The target is a DUF3263 domain-containing protein from Streptomycetaceae.

Target sequence: MSAETGREPAEGGPADTAEAADVEYAADAAGTPEGAAGGTLSERDRALLAVERQGWPGPGEKERAVRERLDMSPTRYYQLLNALLDDPRALAHDPVTVNRLRRRREARRARR

Starting minibinder sequence: SFEDLSAAEQREAFLRYYRRFLRRFRRELEAEGASPEEVDDTVLMAANQFDDQYRQLERRLRRRAAAR

Predicted complex (target, then binder):
């Protein structure tokens, strides 16, 4: 019941329910750890955005996924993510996620 | 499981985790030698994520209450 807060795909209702209701999508960035350096996002960087795109209903679930799926500390994760938000390749790859995160970062900075 | 907890218990568990996570997170950044400015910026990034997750939790809990 509670996991059903996700809405039907393409139901035509208001877009305010476009949260990551289909958390079972858990995009897998399995593959080589090293991506192309100059053209496209690395597999790791794509995986960071996939974690951000996914919904995390319980406390600690995101941290556990970061440690287990990405094999990195939460500290390293947020450092990389913050740098990734300024990478135009990230915007090209996942504009919805990147724009959402940029707006949140900008709003926080403006309040200072 | 977390989803089986009452609304009050879900809020409490989330906020308890949030406070413990950010305290630990700041300590880890400082231990790595990050400058005070970098520590603050990175902690704010993490705090933004928790704020978003908490708002999503509140929306879910309000929908459940209204559906009753």
């Amino acid at each position: 019941m509670s996991a059903e807060t996700g809405r039907e795909p393409a139901e035509g209702g208001p877009a305010d329910t476009a949260e990551a209701a289909d958390v079972e999508y858990a995009a897998d960035a399995a593959g080589t750890p090293e991506g192309a350096a100059g053209g496209t996002l690395s597999e790791r960087d794509r995986a960071l955005l996939a974690v951000e795109r996914q919904g995390w209903p319980g406390p600690g679930e995101k941290e556990r996924a970061v440690r287990e799926r990405l094999d990195m500390s939460p500290t390293r994760y947020y450092q990389l993510l913050n740098a990734l938000l300024d990478d135009p390749r990230a915007l090209a790859h996942d504009p919805v996620t990147v724009n959402r995160l940029r707006r949140r970062r900008e709003a926080r900075r403006a309040r200072r | 499981s977390f989803e089986d907890l009452s609304a009050a218990e879900q809020r409490e568990a989330f906020l308890r985790y949030y406070r413990r996570f950010l305290r630990r997170f700041r300590r880890e950044l400082e231990a790595e030698g990050a400058s005070p400015e970098e520590v603050d910026d990175t902690v704010l990034m993490a705090a933004n994520q928790f704020d978003d997750q908490y708002r999503q939790l509140e929306r879910r809990l309000r929908r459940r209450a209204a559906a009753r």

All structures and outcomes described here are computed predictions, and none has been confirmed by experiment.

## Round 1: F2M

The binder bearing F2M is predicted to fall far short of the starting design. Binder F2 sits in a loop near the N-terminus and rests against target P57, G58 and P59. With methionine there, the binder can no longer be placed reliably on the target. Aromatic rings stack well on prolines, so a flexible chain may be a poor substitute even though it is hydrophobic. F2 stays.

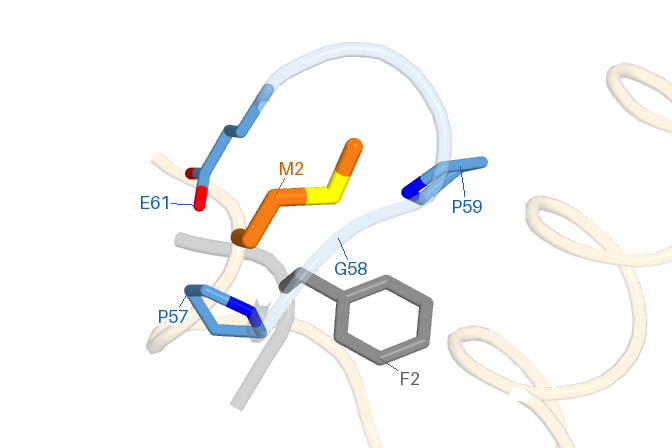
F2M beside target P57, G58 and P59, with the old side chain in gray, the new one in orange and target residues in blue. Here and below, any dashes link polar atoms that lie close in one sampled model; the description keeps to bonds found in a majority of the models.

## Round 2: F2V

In the presence of F2V, predicted binding is greatly diminished. Again no dependable arrangement of the complex emerges. Valine is short and branched, and probably cannot cover target P57 to P59 as the phenyl ring does. The starting design remains the best so far.

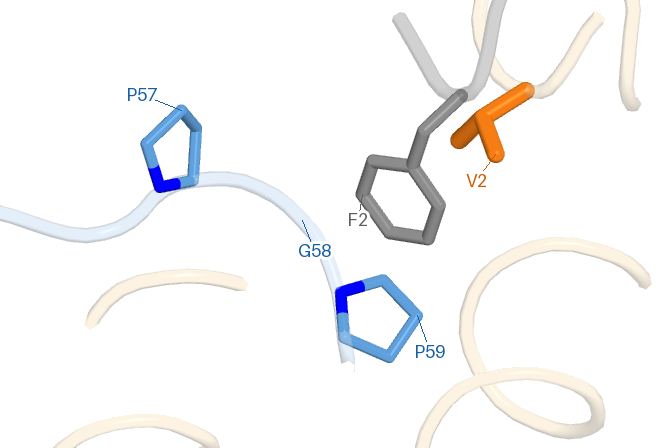
F2V near target P57, G58 and P59, with the variant laid onto the earlier design's pose.

## Round 3: R24K and R63Y

The mutant carries R24K and R63Y; its predicted binding is preserved. In helix 1, binder R24 forms a salt bridge with target E63 while lying near the positive target R67. Lysine loses the bridge and keeps the like-charged neighbour. Binder position 63, in helix 2, makes no lasting contact with either side chain. The bridge seems dispensable, but with nothing gained, neither replacement is kept.

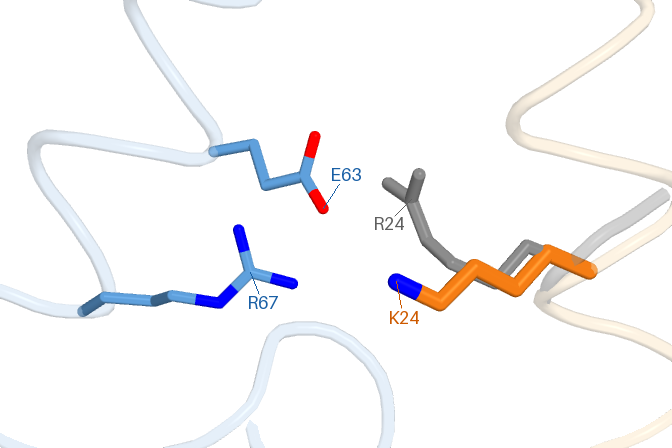
R24K with target E63 and R67.

## Round 4: F2L and E3D

The binder bearing F2L and E3D is predicted to do far worse than the starting design. Besides removing the F2 ring, the pair shortens binder E3, which only grazes target P57. The resulting complex is too uncertain for its contacts to be read. Loss of the ring would fit the methionine and valine results, though E3D may contribute. Both are dropped.

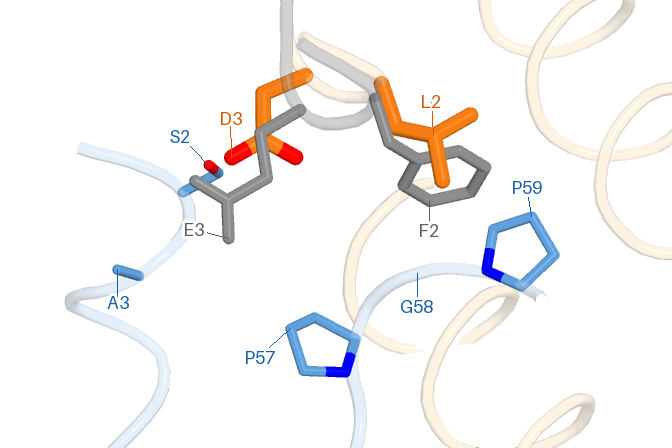
F2L and E3D near target P57, G58 and P59, with the variant laid onto the earlier design's pose.

## Round 5: Y17N and D52M

With Y17N and D52M present, modelled binding is much weaker. Binder Y17, in helix 1, lies against target P59 and G60 and hydrogen bonds to E63. Binder D52, in helix 2, forms a salt bridge with target R104. Asparagine lacks the reach of tyrosine, methionine lacks the charge of aspartate, and the variant finds no reliable placement. Either loss could be responsible, and neither replacement is kept.

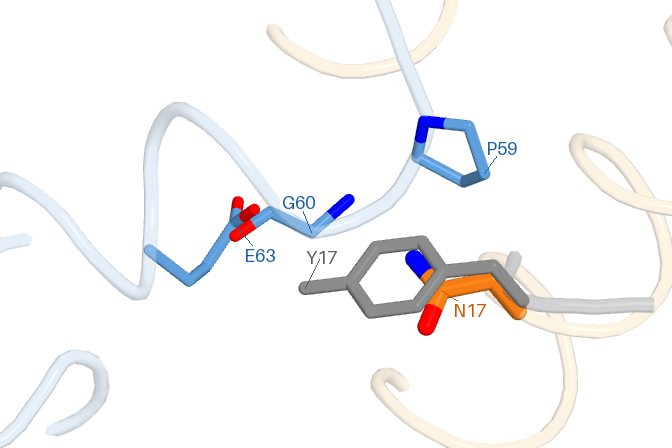
Y17N with target P59, G60 and E63.

## Round 6: L44D

The mutant carries L44D; its predicted binding is greatly enhanced. Binder L44, in helix 2, leans on target R108. Aspartate keeps that contact and adds a salt bridge to target R112, while nearby binder D40 gains packing and a backbone hydrogen bond with the same arginine. The likely lesson is that this arginine-rich surface suits a carboxylate better than a hydrocarbon. L44D enters the best design so far.

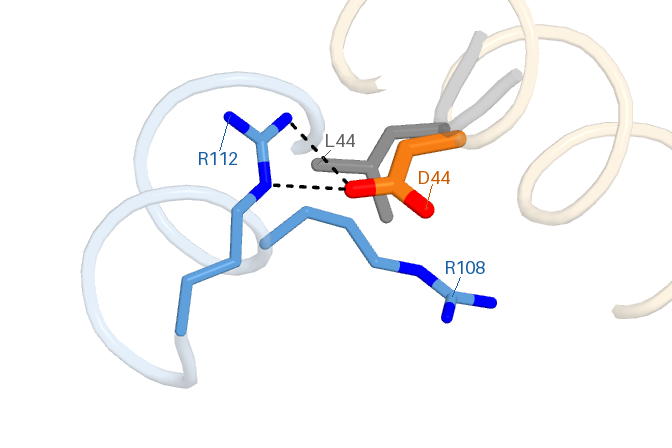
L44D with target R108 and R112, with the old binder laid onto the new pose.

## Round 7: R24I and M45F

The binder bearing R24I and M45F is predicted to outperform the best design so far. Binder M45, in helix 2, sits among target Y78, L81, N82 and L85. Phenylalanine keeps these neighbours and also reaches target R105. Binder R24 has no persistent contact by this stage, and neither does isoleucine.

Elsewhere, binder D52 gains packing against target R104, while binder D40 and T42 lose contact with target R112 and Y78, respectively. Fuller coverage of a largely hydrophobic patch is a plausible explanation, but the two replacements are not separated. Both are carried forward.

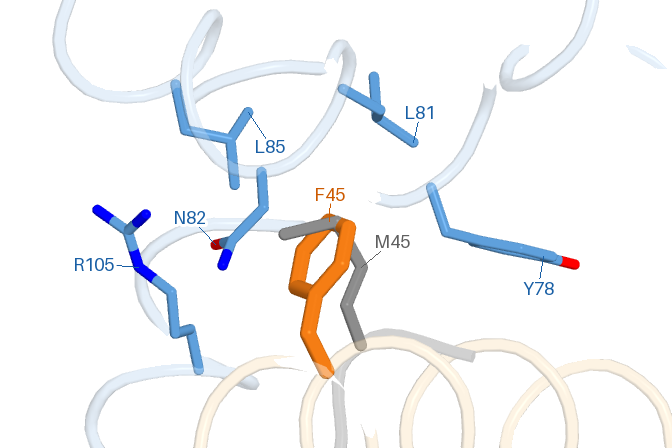
M45F among target Y78, L81, N82, L85 and R105.

## Round 8: F25T

In the presence of F25T, computed binding is enhanced. Binder F25, in helix 1, touches target T75 and Y78. Threonine gives up Y78 but stays against T75 and hydrogen bonds to it. Binder T42 and F50 now meet target Y78, although some packing on target G60 and E63 is lost. The smaller residue may help both by supplying a polar partner and by leaving room around Y78. F25T is kept.

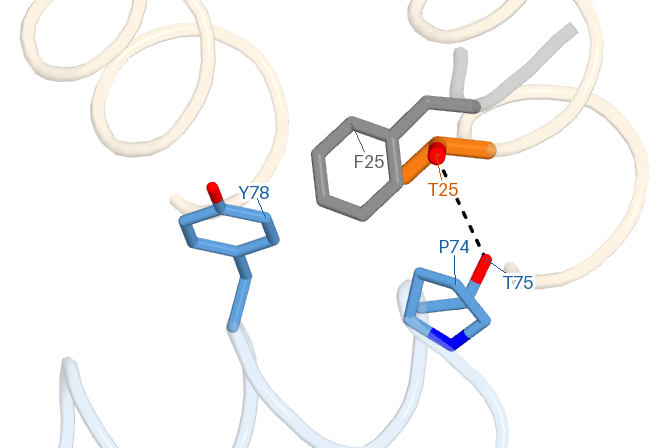
F25T with target P74, T75 and Y78.

## Round 9: F14L and D44W

The mutant carries F14L and D44W; its predicted binding is sharply diminished. At binder position 14, in helix 1, leucine touches target P59 as phenylalanine does. At position 44, tryptophan still lies against target R108 but forfeits the aspartate's salt bridges to R108 and R112. The binder shifts, and its T25 loses the hydrogen bond to target T75. Lost charge pairing is a natural suspect, though this round alone cannot divide the blame. Neither replacement is kept.

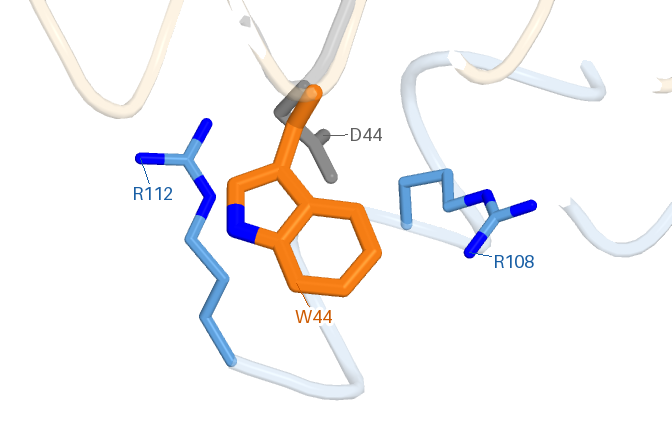
D44W with target R108 and R112, with the old binder laid onto the new pose.

## Round 10: F14L

The binder bearing F14L alone is predicted to underperform the best design so far. Leucine still reaches target P59, but binder F2 and E3 leave target P57, and the hydrogen bond from binder T25 to target T75 disappears. The phenyl ring may help seat helix 1, so F14 stays. The drop is smaller than in round 9, suggesting that D44W does additional harm there.

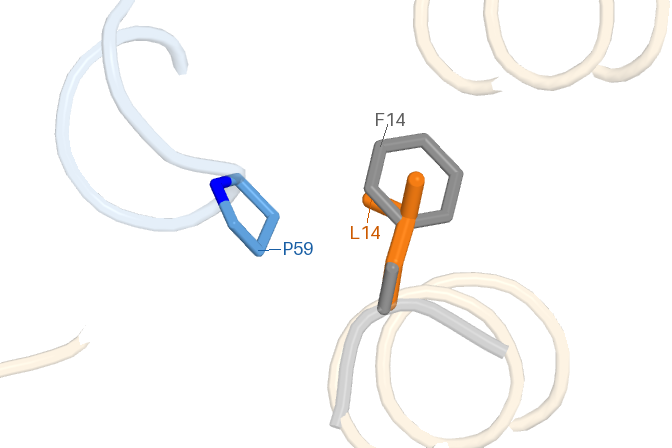
F14L beside target P59, with the old binder laid onto the new pose.

## Round 11: T25F and L29N

With T25F and L29N present, predicted binding is diminished. Restoring binder F25 recovers its contact with target Y78 at the cost of the hydrogen bond to T75. One helical turn along, binder L29 rests on target T75 and Q79, whereas asparagine offers only a hydrogen bond to Q79. Undoing round 8 could explain the decline, leaving the effect of L29N uncertain. T25 and L29 stay.

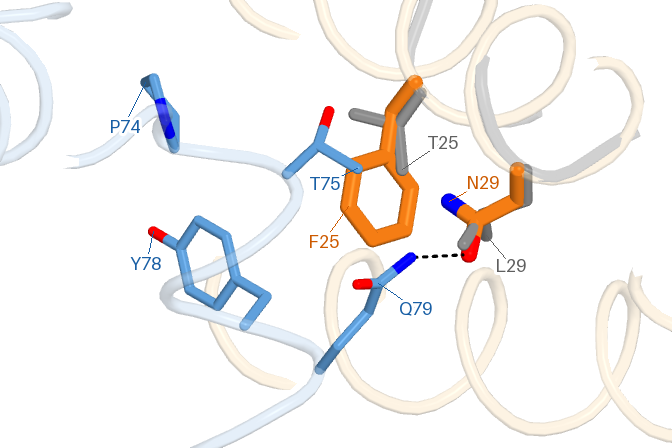
T25F and L29N with target P74, T75, Y78 and Q79.

## Round 12: D41Y

The mutant carries D41Y; its modelled binding is greatly diminished. Binder D41, in helix 2, hydrogen bonds to target N82 and forms a salt bridge with target R109. Tyrosine merely rests against N82. Binder D44 also loses its packing on target R108 and R112, and binder T25 its hydrogen bond. As at position 44, a compact acid seems to suit this basic surface better than a bulky neutral group. D41 stays.

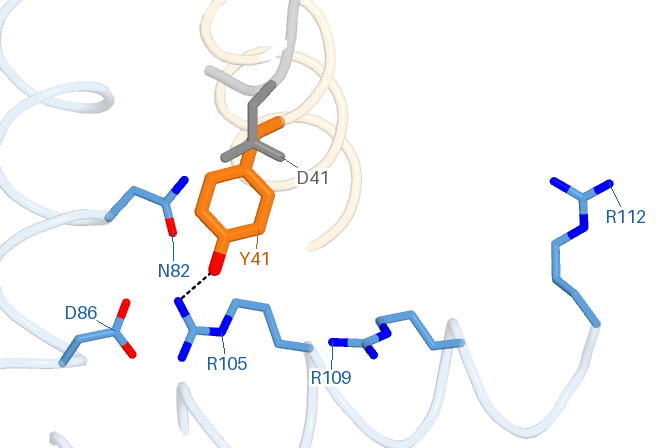
D41Y with target N82, R105, R109 and R112.

## Round 13: A47G and N48L

The binder bearing A47G and N48L is expected to bind less well than the best design so far. In helix 2, binder N48 makes hydrogen bonds with target R104, including its backbone. Leucine trades these for packing along target R104, R105 and R108. Glycine removes the faint contact of binder A47 with R108, and tends to destabilize helices. The binder shifts, and its N-terminal loop leaves target P57 and G58. Either replacement could be costly, and both are dropped.

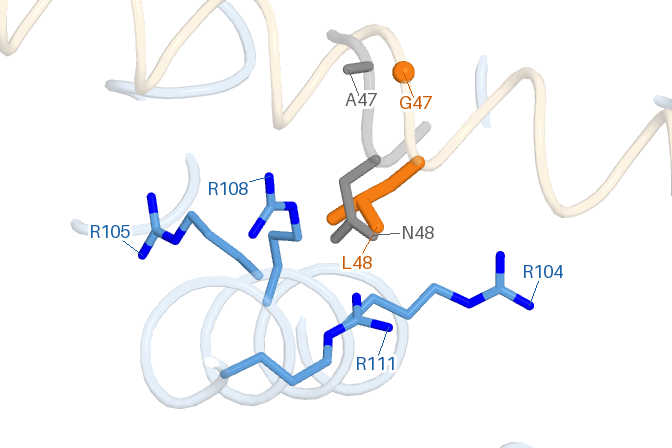
N48L and A47G with target R104, R105 and R108.

## Round 14: F45L and Q49F

In the presence of F45L and Q49F, predicted binding is enhanced. Binder L45 retains target Y78, L81, N82 and L85, giving up R105. Binder position 49, also in helix 2, changes partners entirely: glutamine hydrogen bonds to target E52 and touches Y78, while phenylalanine nestles against target W56, P59 and K62.

The binder shifts, bringing its E38, D40 and D41 into contact with target Q79, R112 and R105, respectively. Binder F2 leaves target P57 to P59 altogether, so a contact that seems essential in one arrangement can be spared in another. F49 may take over as an anchor in that region, although this pair cannot assign the credit. Both replacements are carried forward.

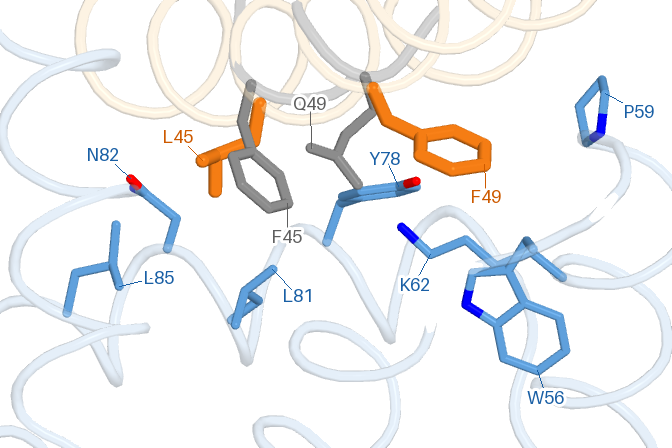
F45L and Q49F with target W56, P59, K62, Y78, L81, N82 and L85, with the old binder laid onto the new pose.

## Round 15: F49E

The mutant carries F49E; its computed binding is diminished. Glutamate forms a salt bridge with target K62, but loses the ring's contacts with W56 and P59 and sits near the negative target E52. The binder moves, and although its F2 returns to target P59, its L45 leaves target Y78 and L85. The new bridge apparently does not repay the lost packing and nearby repulsion. F49 stays.

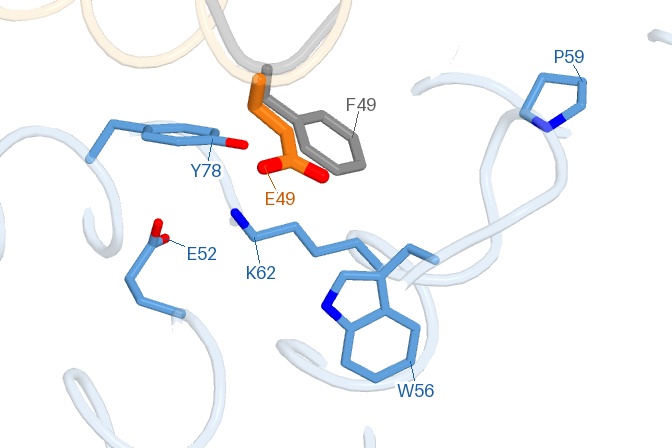
F49E with target E52, W56, P59, K62 and Y78.

## Round 16: Q53A

The binder bearing Q53A is predicted to perform like the best design so far. Binder Q53, in helix 2, hydrogen bonds to the backbone of target W56 and G58 and lies against G58 and P59. Alanine only brushes P59, while binder D40 gains a backbone hydrogen bond to target R112. The contacts do not readily explain why the loss costs so little. With no advantage, Q53A is not kept.

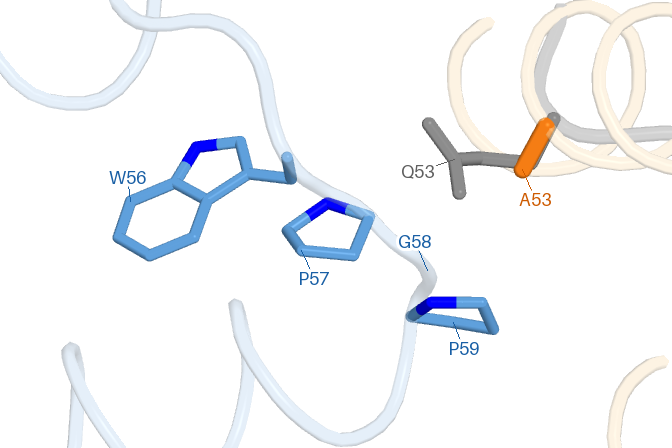
Q53A with target W56, P57, G58 and P59.

## Round 17: F49D

With F49D present, modelled binding is diminished. Aspartate pairs with target K62 and hydrogen bonds to target Y78, but it too approaches E52 and gives up W56 and P59. Binder L45 and F50 lose contact with target L85 and P59, respectively. Both acids trail phenylalanine, which suggests that this site rewards nonpolar coverage more than pairing with its lysine. F49 stays.

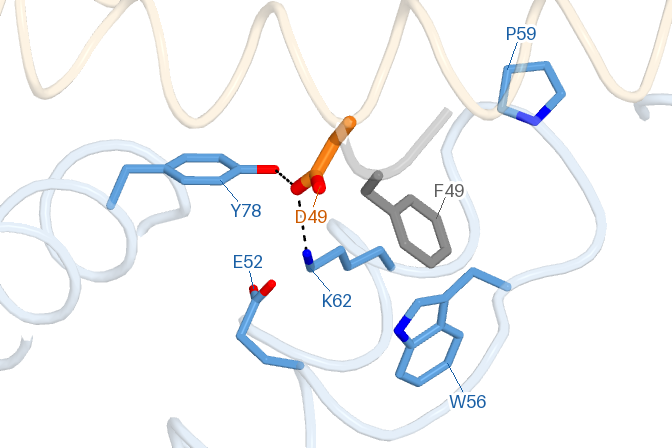
F49D with target E52, W56, P59, K62 and Y78.

## Round 18: F14W and D40W

The mutant carries F14W and D40W; its predicted binding is greatly diminished. Locally little seems amiss: binder W14 touches target G58 as well as P59, and binder W40 still meets target R112. The binder shifts, however, and its D44 loses the salt bridge to R112, its D41 leaves target R105 and its F49 leaves P59. Added bulk at either position may pull these residues out of register. Neither replacement is kept.

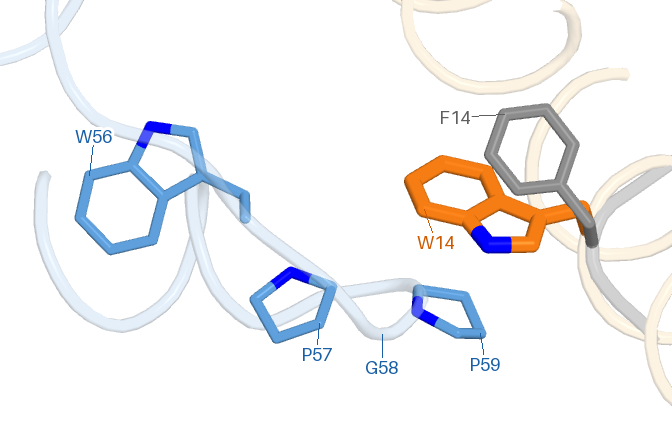
F14W with target W56, P57, G58 and P59, with the old binder laid onto the new pose.

## Round 19: D41A and F49Q

The binder bearing D41A and F49Q is predicted to underperform the best design so far. Alanine removes the salt bridges from binder D41 to target R109 and R112, leaving a glancing contact with N82. Glutamine at binder position 49 returns to target E52 and Y78, abandoning W56, P59 and K62. The binder shifts and its F2 regains target G58 and P59, apparently without making up the difference. Both replacements could contribute, and both are dropped.

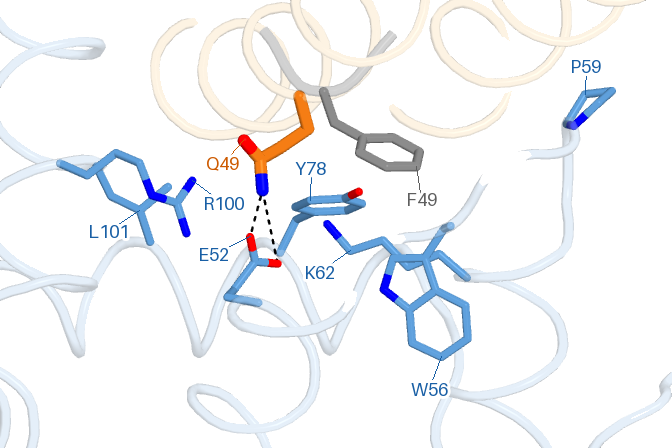
F49Q with target E52, W56, P59, K62 and Y78.

## The best design and what the target favors

The best design overall comes from round 14 and is predicted to bind far better than the start. It differs from the starting sequence by R24I, F25T, L44D, M45L and Q49F.

Final sequence: SFEDLSAAEQREAFLRYYRRFLRITRRELEAEGASPEEVDDTVDLAANFFDDQYRQLERRLRRRAAAR

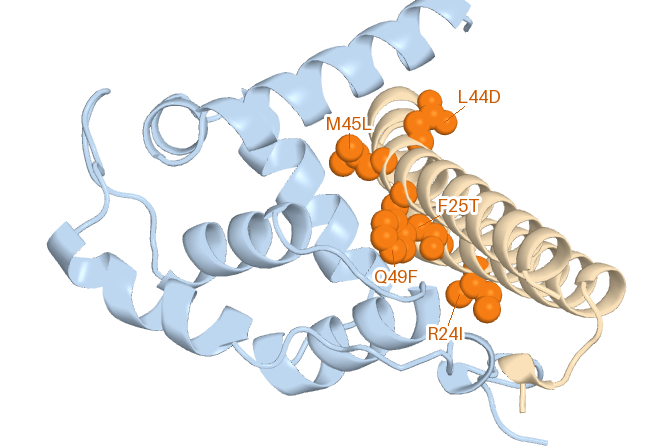
The whole final complex, with the target in pale blue, the binder in pale orange and side chains that differ from the start as orange spheres.

The predictions favor small acidic side chains along binder helix 2, facing target R104, R108, R109 and R112. The evidence is clearest for binder D41 and D44, with D51 and D52 adding salt bridges and N48 a hydrogen bond. Beside this charged strip, binder position 45 places a hydrophobic side chain on target Y78, L81 and L85. At binder position 49, facing target W56, P59 and K62, phenylalanine is favored over either acid.

On helix 1, the favored binder has F14 and Y17 against target P59, a small hydrogen-bonding T25 at target T75, and F21 and L29 packing on either side of it. Binder F2 is favored over aliphatic residues in the starting arrangement, though it makes no contact in the final one. Binder positions 24 and 53 seem more tolerant.

The predictions argue against trading the acids at binder positions 41 and 44 for bulky neutral residues, placing an acid at 49, or shrinking F14 to leucine. Tryptophans at 14 and 40 also fare poorly as a pair, as do G47 and L48. What they favor overall is a binder that matches the target's arginines with compact acids while keeping aromatic rings on the surface around target P59.